Q: The target is a PhoU domain-containing protein from unclassified Acidobacteriota: MLKQLLSLLKEGSLMDQAYNETVEMINVLGNMFDMSVDYLHSGKVPAKEEDTYTLDKRVNLLEQKLRRHIYTHLVLNKQQDLYMSLILVQIGVDLERVGDYIKNIYDLRRIIGDLSFNGAIEELTEMEDKIRKMVPRVKAALEKQDSVAATQIQKDYFPLAKLCDQRVEEILTGSSESESCKNAAMLALYYRYLKRVVAHLINVASAISNPYDRIGFHPDDII

The starting minibinder is: MEGLSEDERDYVRFRASNRKGSNEILKEAAEWVAANSGDPELVQQARDFVEIFQGNIYRMEEILA

Modelled complex:
Amino acid sequence: MLKQLLSLLKEGSLMDQAYNETVEMINVLGNMFDMSVDYLHSGKVPAKEEDTYTLDKRVNLLEQKLRRHIYTHLVLNKQQDLYMSLILVQIGVDLERVGDYIKNIYDLRRIIGDLSFNGAIEELTEMEDKIRKMVPRVKAALEKQDSVAATQIQKDYFPLAKLCDQRVEEILTGSSESESCKNAAMLALYYRYLKRVVAHLINVASAISNPYDRIGFHPDDII
Amino acid sequence: MEGLSEDERDYVRFRASNRKGSNEILKEAAEWVAANSGDPELVQQARDFVEIFQGNIYRMEEILA
């Protein structure tokens, strides 16, 4: 294990390249989230050189490279680390989906134009800040293979996902009386997109914390 | 689910839903390996994983029912 890991790092193996592509996807996604949320609130195109669509394309290309490197590795090598390879494919899919939902946040402002968060602004600002901090936590847990940190991420962020679902339900049942149709639709979609971002990042953390002999789970193991 | 608080039940359902999605992705990837590898040992390992992931999906569907 350690001897093979050192060899892989030294020689730039296909699995090492897949790992690096995964880490780079997380870096790009952090930038995308910042840009898209800032645009949602301000309506001003970010000053950065690359826009959200360019970064989304980069995430998608990185996921394609990741998958090609993993599958090429599995075809060419007799030493078979199938479980770890499958886990990286799963992480790549979850990260690509995060990028899609972040792009949807950007499109929400671009398509709708005028919008108001009204009384939700303080809560949404707190959610957004928590998600900004979630990205580097997931990256660090991945880089360090830190199962304890990965488990804590899942516990820390589940309440945010639950709150998003609760807010969508309140909007759909008419519990928030003061919203225009346009604004109610915008808020429901935004809570949904934030929930999806969080849920997929929790899946990435779960993959870090779940050794291959625990691919599934039992309810007793969650508690 | 007996003996769990409402918050604990919500967490279990959330985790089951997420892990169902993860197992669907894992199953698809394992199916690809089984269909495309020329190594009979790797094909058998991949088929074994497909069965494991499918079983996990079924169990999580039971939790979510």

How does it sit on the target?

A: Every structure and outcome here is predicted; none is measured. The binder uses two helices. On the first, Asp7 and Asp10 form salt bridges with target Lys162, Phe14 nestles among target Phe158, Ala161, Ala199 and Ile202, and Ile25 and Leu26 flank target Gln90. The second covers target Leu82 and Leu86 and the loop around Phe217. Each mutant is compared with its parent, the best design so far.

Q: Would a mutant with p.Ala29Glu and p.Gln45Gly be a stronger or weaker candidate?

A: Far weaker, by prediction, with no reliable placement on the target. Binder Ala29 rests against target Val89, where glutamate would probably bury a charge. Binder Gln45 only grazes target Leu82, but glycine may loosen the second helix.

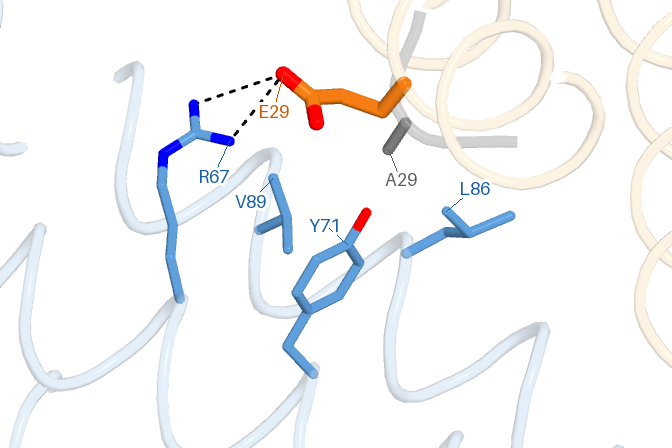
Replacement p.Ala29Glu, old side chain gray and new orange, with target Tyr71, Leu86 and Val89 in blue. Throughout, dashed lines are the polar contacts of just the one model drawn; the text goes by what most predictions agree on, which may be fewer bonds.

Q: Were the binder to carry p.Arg19Tyr, p.Ile25Tyr and p.Phe49Trp, how would it fare?

A: Likely on par with the parent, which stays. Binder Tyr19 lies along the target loop, hydrogen-bonding to the backbone at Pro211 instead of Ile215. Tyr25 adds target Val89, and Trp49 trades target Ile215 for Asp213. The larger rings seem tolerated without net benefit.

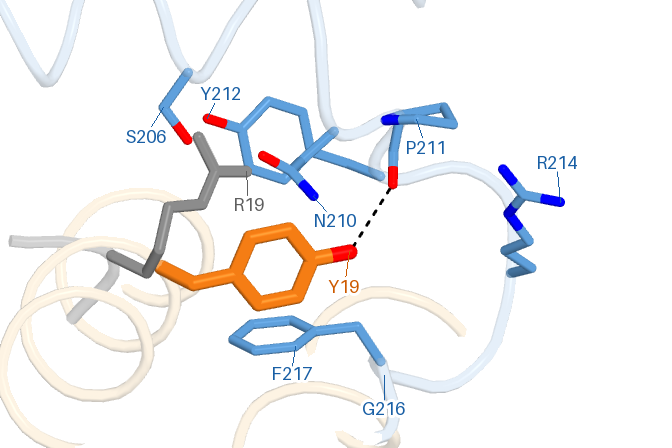
Replacement p.Arg19Tyr with target Asn210, Pro211, Tyr212 and Phe217.

Q: Is it true that p.Arg19Glu, p.Ile25His and p.Leu42Phe would leave binding unaffected?

A: No, predicted binding drops. Binder Glu19 hydrogen-bonds to target Ser206 instead of the Ile215 backbone, His25 keeps target Val93 but loses Gln90, and Phe42 adds target Lys78. Poorer packing at position 25 may contribute.

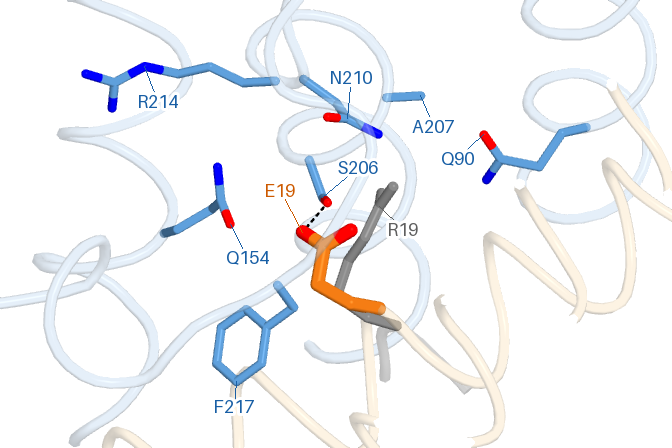
Replacement p.Arg19Glu with target Ser206, Asn210 and Arg214.

Q: Would p.Phe14Tyr with p.Phe53Asn make a stronger or weaker candidate?

A: Weaker, the prediction suggests. Binder Tyr14 keeps the same neighbors, while Asn53 lets go of target Leu86, and nearby binder Phe49 loses target Leu82. Removing a ring from this nonpolar patch is a plausible cost, though the new hydroxyl could also matter.

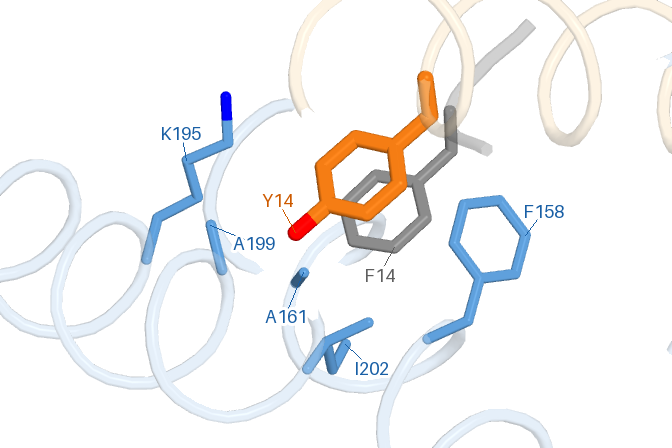
Replacement p.Phe14Tyr with target Phe158, Ala161, Ala199 and Ile202.

Q: How would the binder fare with p.Ala16Tyr and p.Ser22Asp?

A: Likely worse than the parent. Binder position 16, previously without a steady partner, reaches target Phe217 and hydrogen-bonds to Asp221. Binder Asp22 keeps target Gln90 and bonds to Asn203, but sits near target Asp94. Repulsion between the two acids may outweigh the gains.

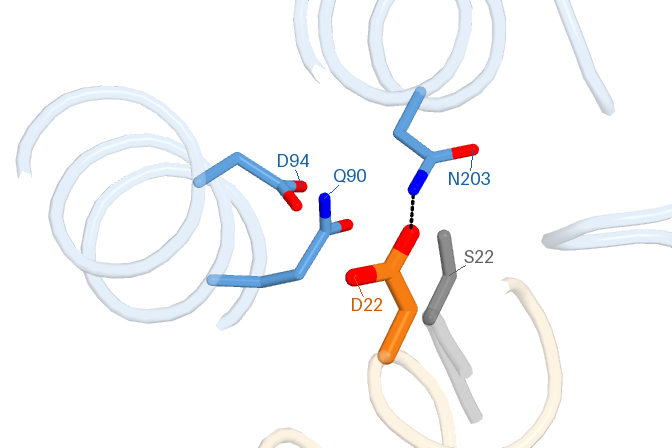
Replacement p.Ser22Asp with target Gln90, Asp94 and Asn203.

Q: Would p.Asp10Glu, p.Gly21Trp and p.Leu42Met leave binding unchanged?

A: No, binding is expected to rise, and this becomes the parent. Where glycine has no lasting contact, binder Trp21 lies against target Val93, Arg97 and His200 and hydrogen-bonds to Asp94. Binder Glu10 keeps the salt bridge to target Lys162, and Met42 trades target Leu74 for Gln79. Tryptophan, with its broad ring and NH donor, is the likeliest contributor, though its effect is not isolated.

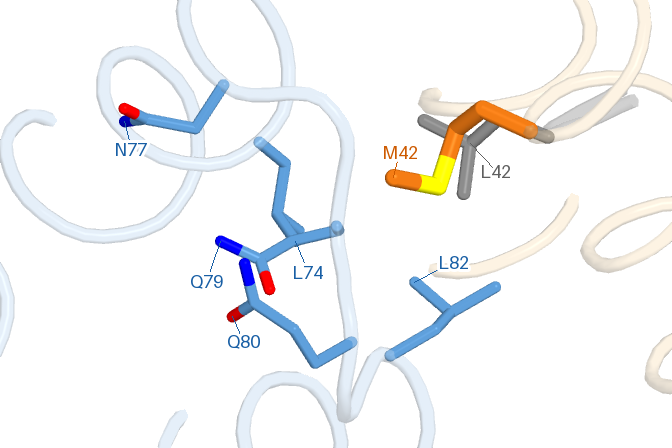
Replacement p.Leu42Met with target Leu74, Gln79 and Leu82.

Q: Is a mutant with p.Asp7Ala and p.Val33Glu a stronger or weaker candidate?

A: Much weaker in the prediction, which finds no dependable binding position. Alanine removes binder Asp7's salt bridge to target Lys162, and glutamate puts a charge where binder Val33 meets nonpolar target Leu82. Either could be responsible.

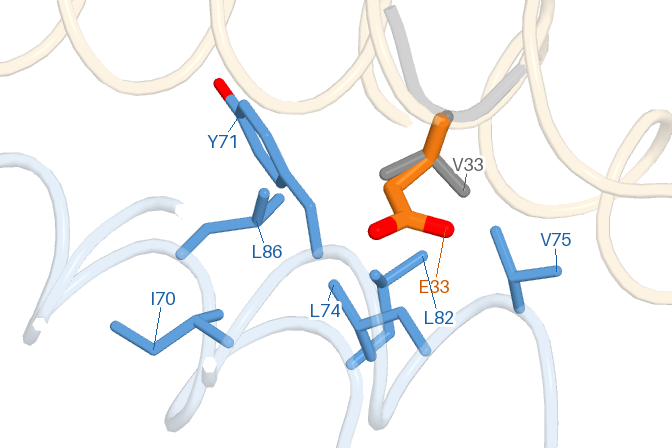
Replacement p.Val33Glu, overlaid on the parent's pose, with target Leu74, Val75 and Leu82.

Q: Were the binder to carry p.Phe14Tyr and p.Ile25Ser, how would it compare?

A: Likely far worse than the parent. Binder Ser25 hardly reaches target Gln90 and Val93, which isoleucine covers, and Tyr14 loses target Ala199. Position 25 probably needs nonpolar bulk, although both mutants containing Tyr14 fall behind.

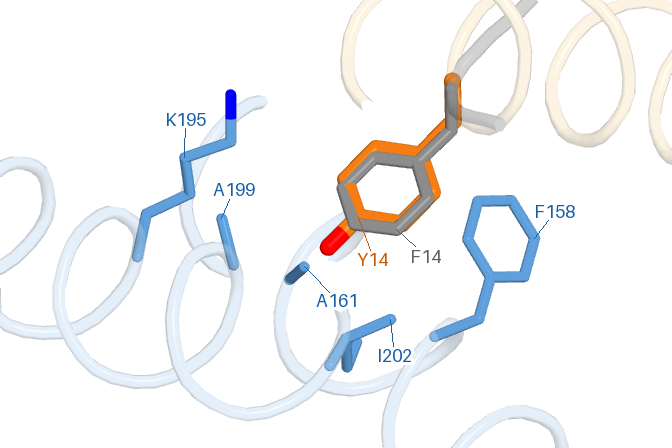
Replacement p.Phe14Tyr with target Phe158, Lys195, Ala199 and Ile202.

Q: Is binding unaffected by p.Asn18Leu and p.Leu26Trp?

A: No, modelled binding rises, and both are carried forward. Binder Leu18 settles against target Ala199 and Asn203, which asparagine only brushes. Binder Trp26 keeps target Leu86 and Gln90, trades Ile87 for Arg214 and Ile215, and hydrogen-bonds to the Leu86 backbone. Both may fill space along the first helix more snugly.

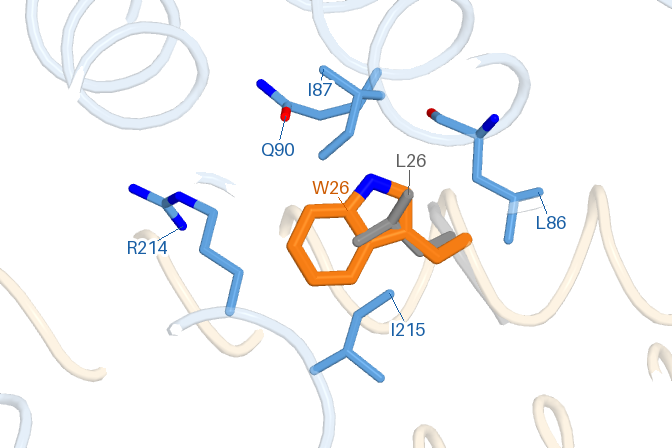
Replacement p.Leu26Trp with target Leu86, Gln90, Arg214 and Ile215.

Q: Would p.Arg19Leu with p.Asn23Phe be stronger or weaker?

A: Weaker, as computed. Binder position 19 moves from target Ile222 to Phe217, which the previously unengaged position 23 now merely skims. Binder Arg59 and Met60 lose target Pro219 and Ile222, respectively, so the hold on the loop may suffer.

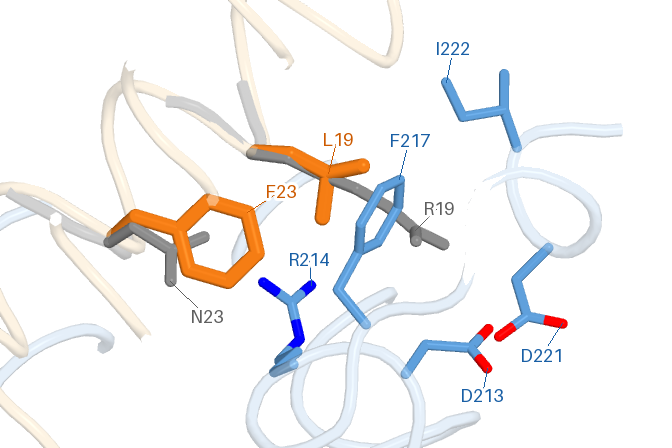
Replacements p.Arg19Leu and p.Asn23Phe with target Phe217 and Ile222.

Q: How would a binder carrying p.Leu4Gln and p.Val12Arg fare?

A: Likely far worse than the parent, with no convincing docked arrangement. Binder Val12 rests on target Ile223, which binder Leu4 touches lightly. A long, charged arginine probably suits that nonpolar spot poorly.

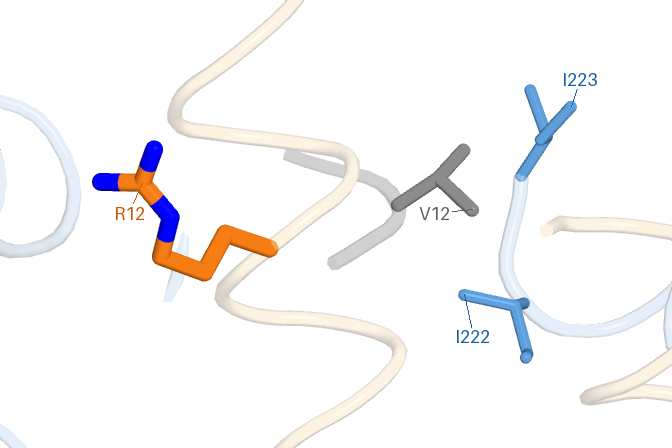
Replacement p.Val12Arg, overlaid on the parent's pose, with target Ile222 and Ile223.

Q: Is it true that p.Arg15Met and p.Asn56Glu would make no difference?

A: No, predicted binding improves, giving a new parent. Binder Arg15 contacts only target Ile222, whereas Met15 also reaches target Gln154, Ile202 and Phe217. Binder Glu56 turns a glancing contact into packing against target Gly216 and a hydrogen bond to the Phe217 backbone. Together, a flexible nonpolar chain and a longer hydrogen-bond acceptor may secure the loop from both helices.

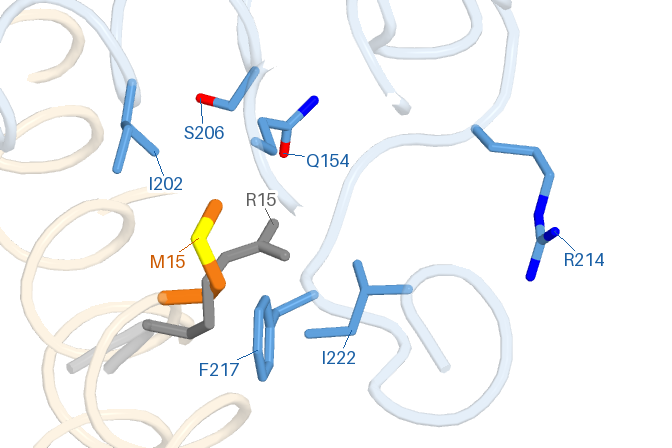
Replacement p.Arg15Met with target Gln154, Ile202, Phe217 and Ile222.

Q: Would p.Asn36Val with p.Met60Leu be a stronger or weaker candidate?

A: Neither; it is predicted to be about equivalent, so the parent stays. Binder position 36 still only grazes target Val75, and Leu60 meets target Phe217 as methionine does.

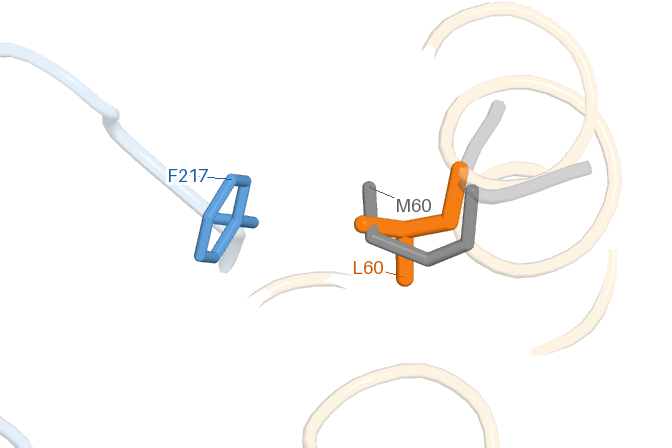
Replacement p.Met60Leu with target Phe217.

Q: Were it to carry p.Arg19His, p.Ser22Ala and p.Glu56Pro, how would the binder do?

A: Likely much worse than the parent, and no trustworthy complex emerges. Binder Arg19 and Glu56 hydrogen-bond to the target backbone at Gly216 and Phe217, and binder Ser22 to target Asn203. All these bonds are at risk, and proline may also distort the second helix.

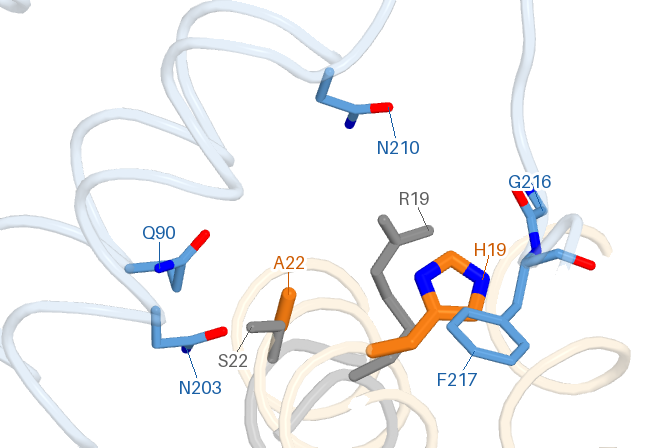
Replacements p.Arg19His and p.Ser22Ala, overlaid on the parent's pose, with target Gln90, Asn203, Gly216 and Phe217.

Q: Would p.Tyr11Phe, p.Val12Glu and p.Leu18Met leave binding as it is?

A: No, binding is expected to drop. Binder Glu12 gives up valine's contacts with target Phe217, Pro219 and Ile223. Binder Phe11 loses target Ile222, and Met18 loses target Ile202. Charge at position 12 is again a suspect, though all three shed packing.

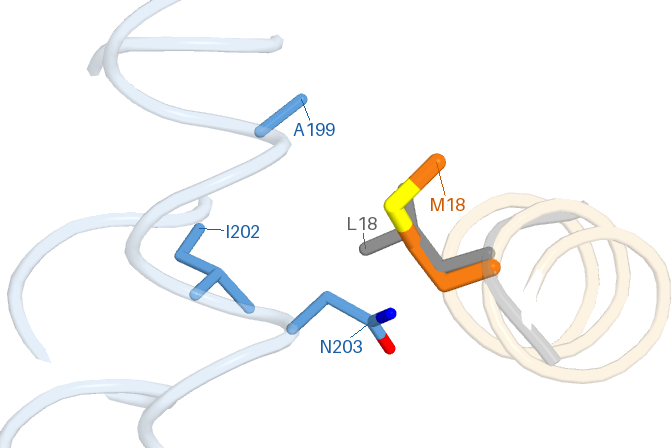
Replacement p.Leu18Met with target Ala199, Ile202 and Asn203.

Q: Which design comes out best overall?

A: The one combining p.Asp10Glu, p.Arg15Met, p.Asn18Leu, p.Gly21Trp, p.Leu26Trp, p.Leu42Met and p.Asn56Glu. It is predicted to bind far better than the start, with a confidently modelled interface.

Its sequence is: MEGLSEDEREYVRFMASLRKWSNEIWKEAAEWVAANSGDPEMVQQARDFVEIFQGEIYRMEEILA

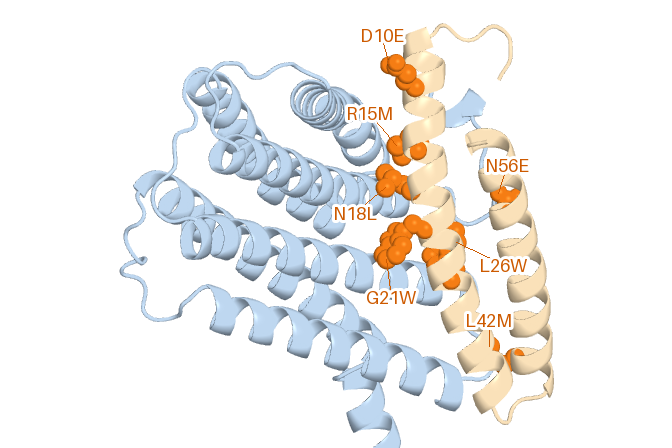
The final complex, target pale blue and binder pale orange, with side chains that differ from the start as orange spheres.

Q: What does this target want from a binder?

A: The predictions favor a largely nonpolar face on the first helix: Phe14 against target Phe158, Met15 and Leu18 around target Ile202, Val12 by target Ile223, and a bulky residue such as Ile25 over target Val93. Tryptophans at binder positions 21 and 26 combine broad packing with hydrogen bonds. On the second helix, Phe49 and Phe53 cover target Leu82, Tyr83 and Leu86, while methionine or leucine at 60 meets target Phe217.

Polar residues are favored where they have partners: acids at binder positions 7 and 10 for target Lys162, Ser22 for target Asn203, and Arg19 and Glu56 for the target loop's backbone.

The predictions disfavor charge at binder positions 12, 29 and 33, an acid beside target Asp94, small polar residues at binder positions 25 and 53, and glycine or proline within the second helix. Since every mutant combines replacements, each single-position preference remains an inference.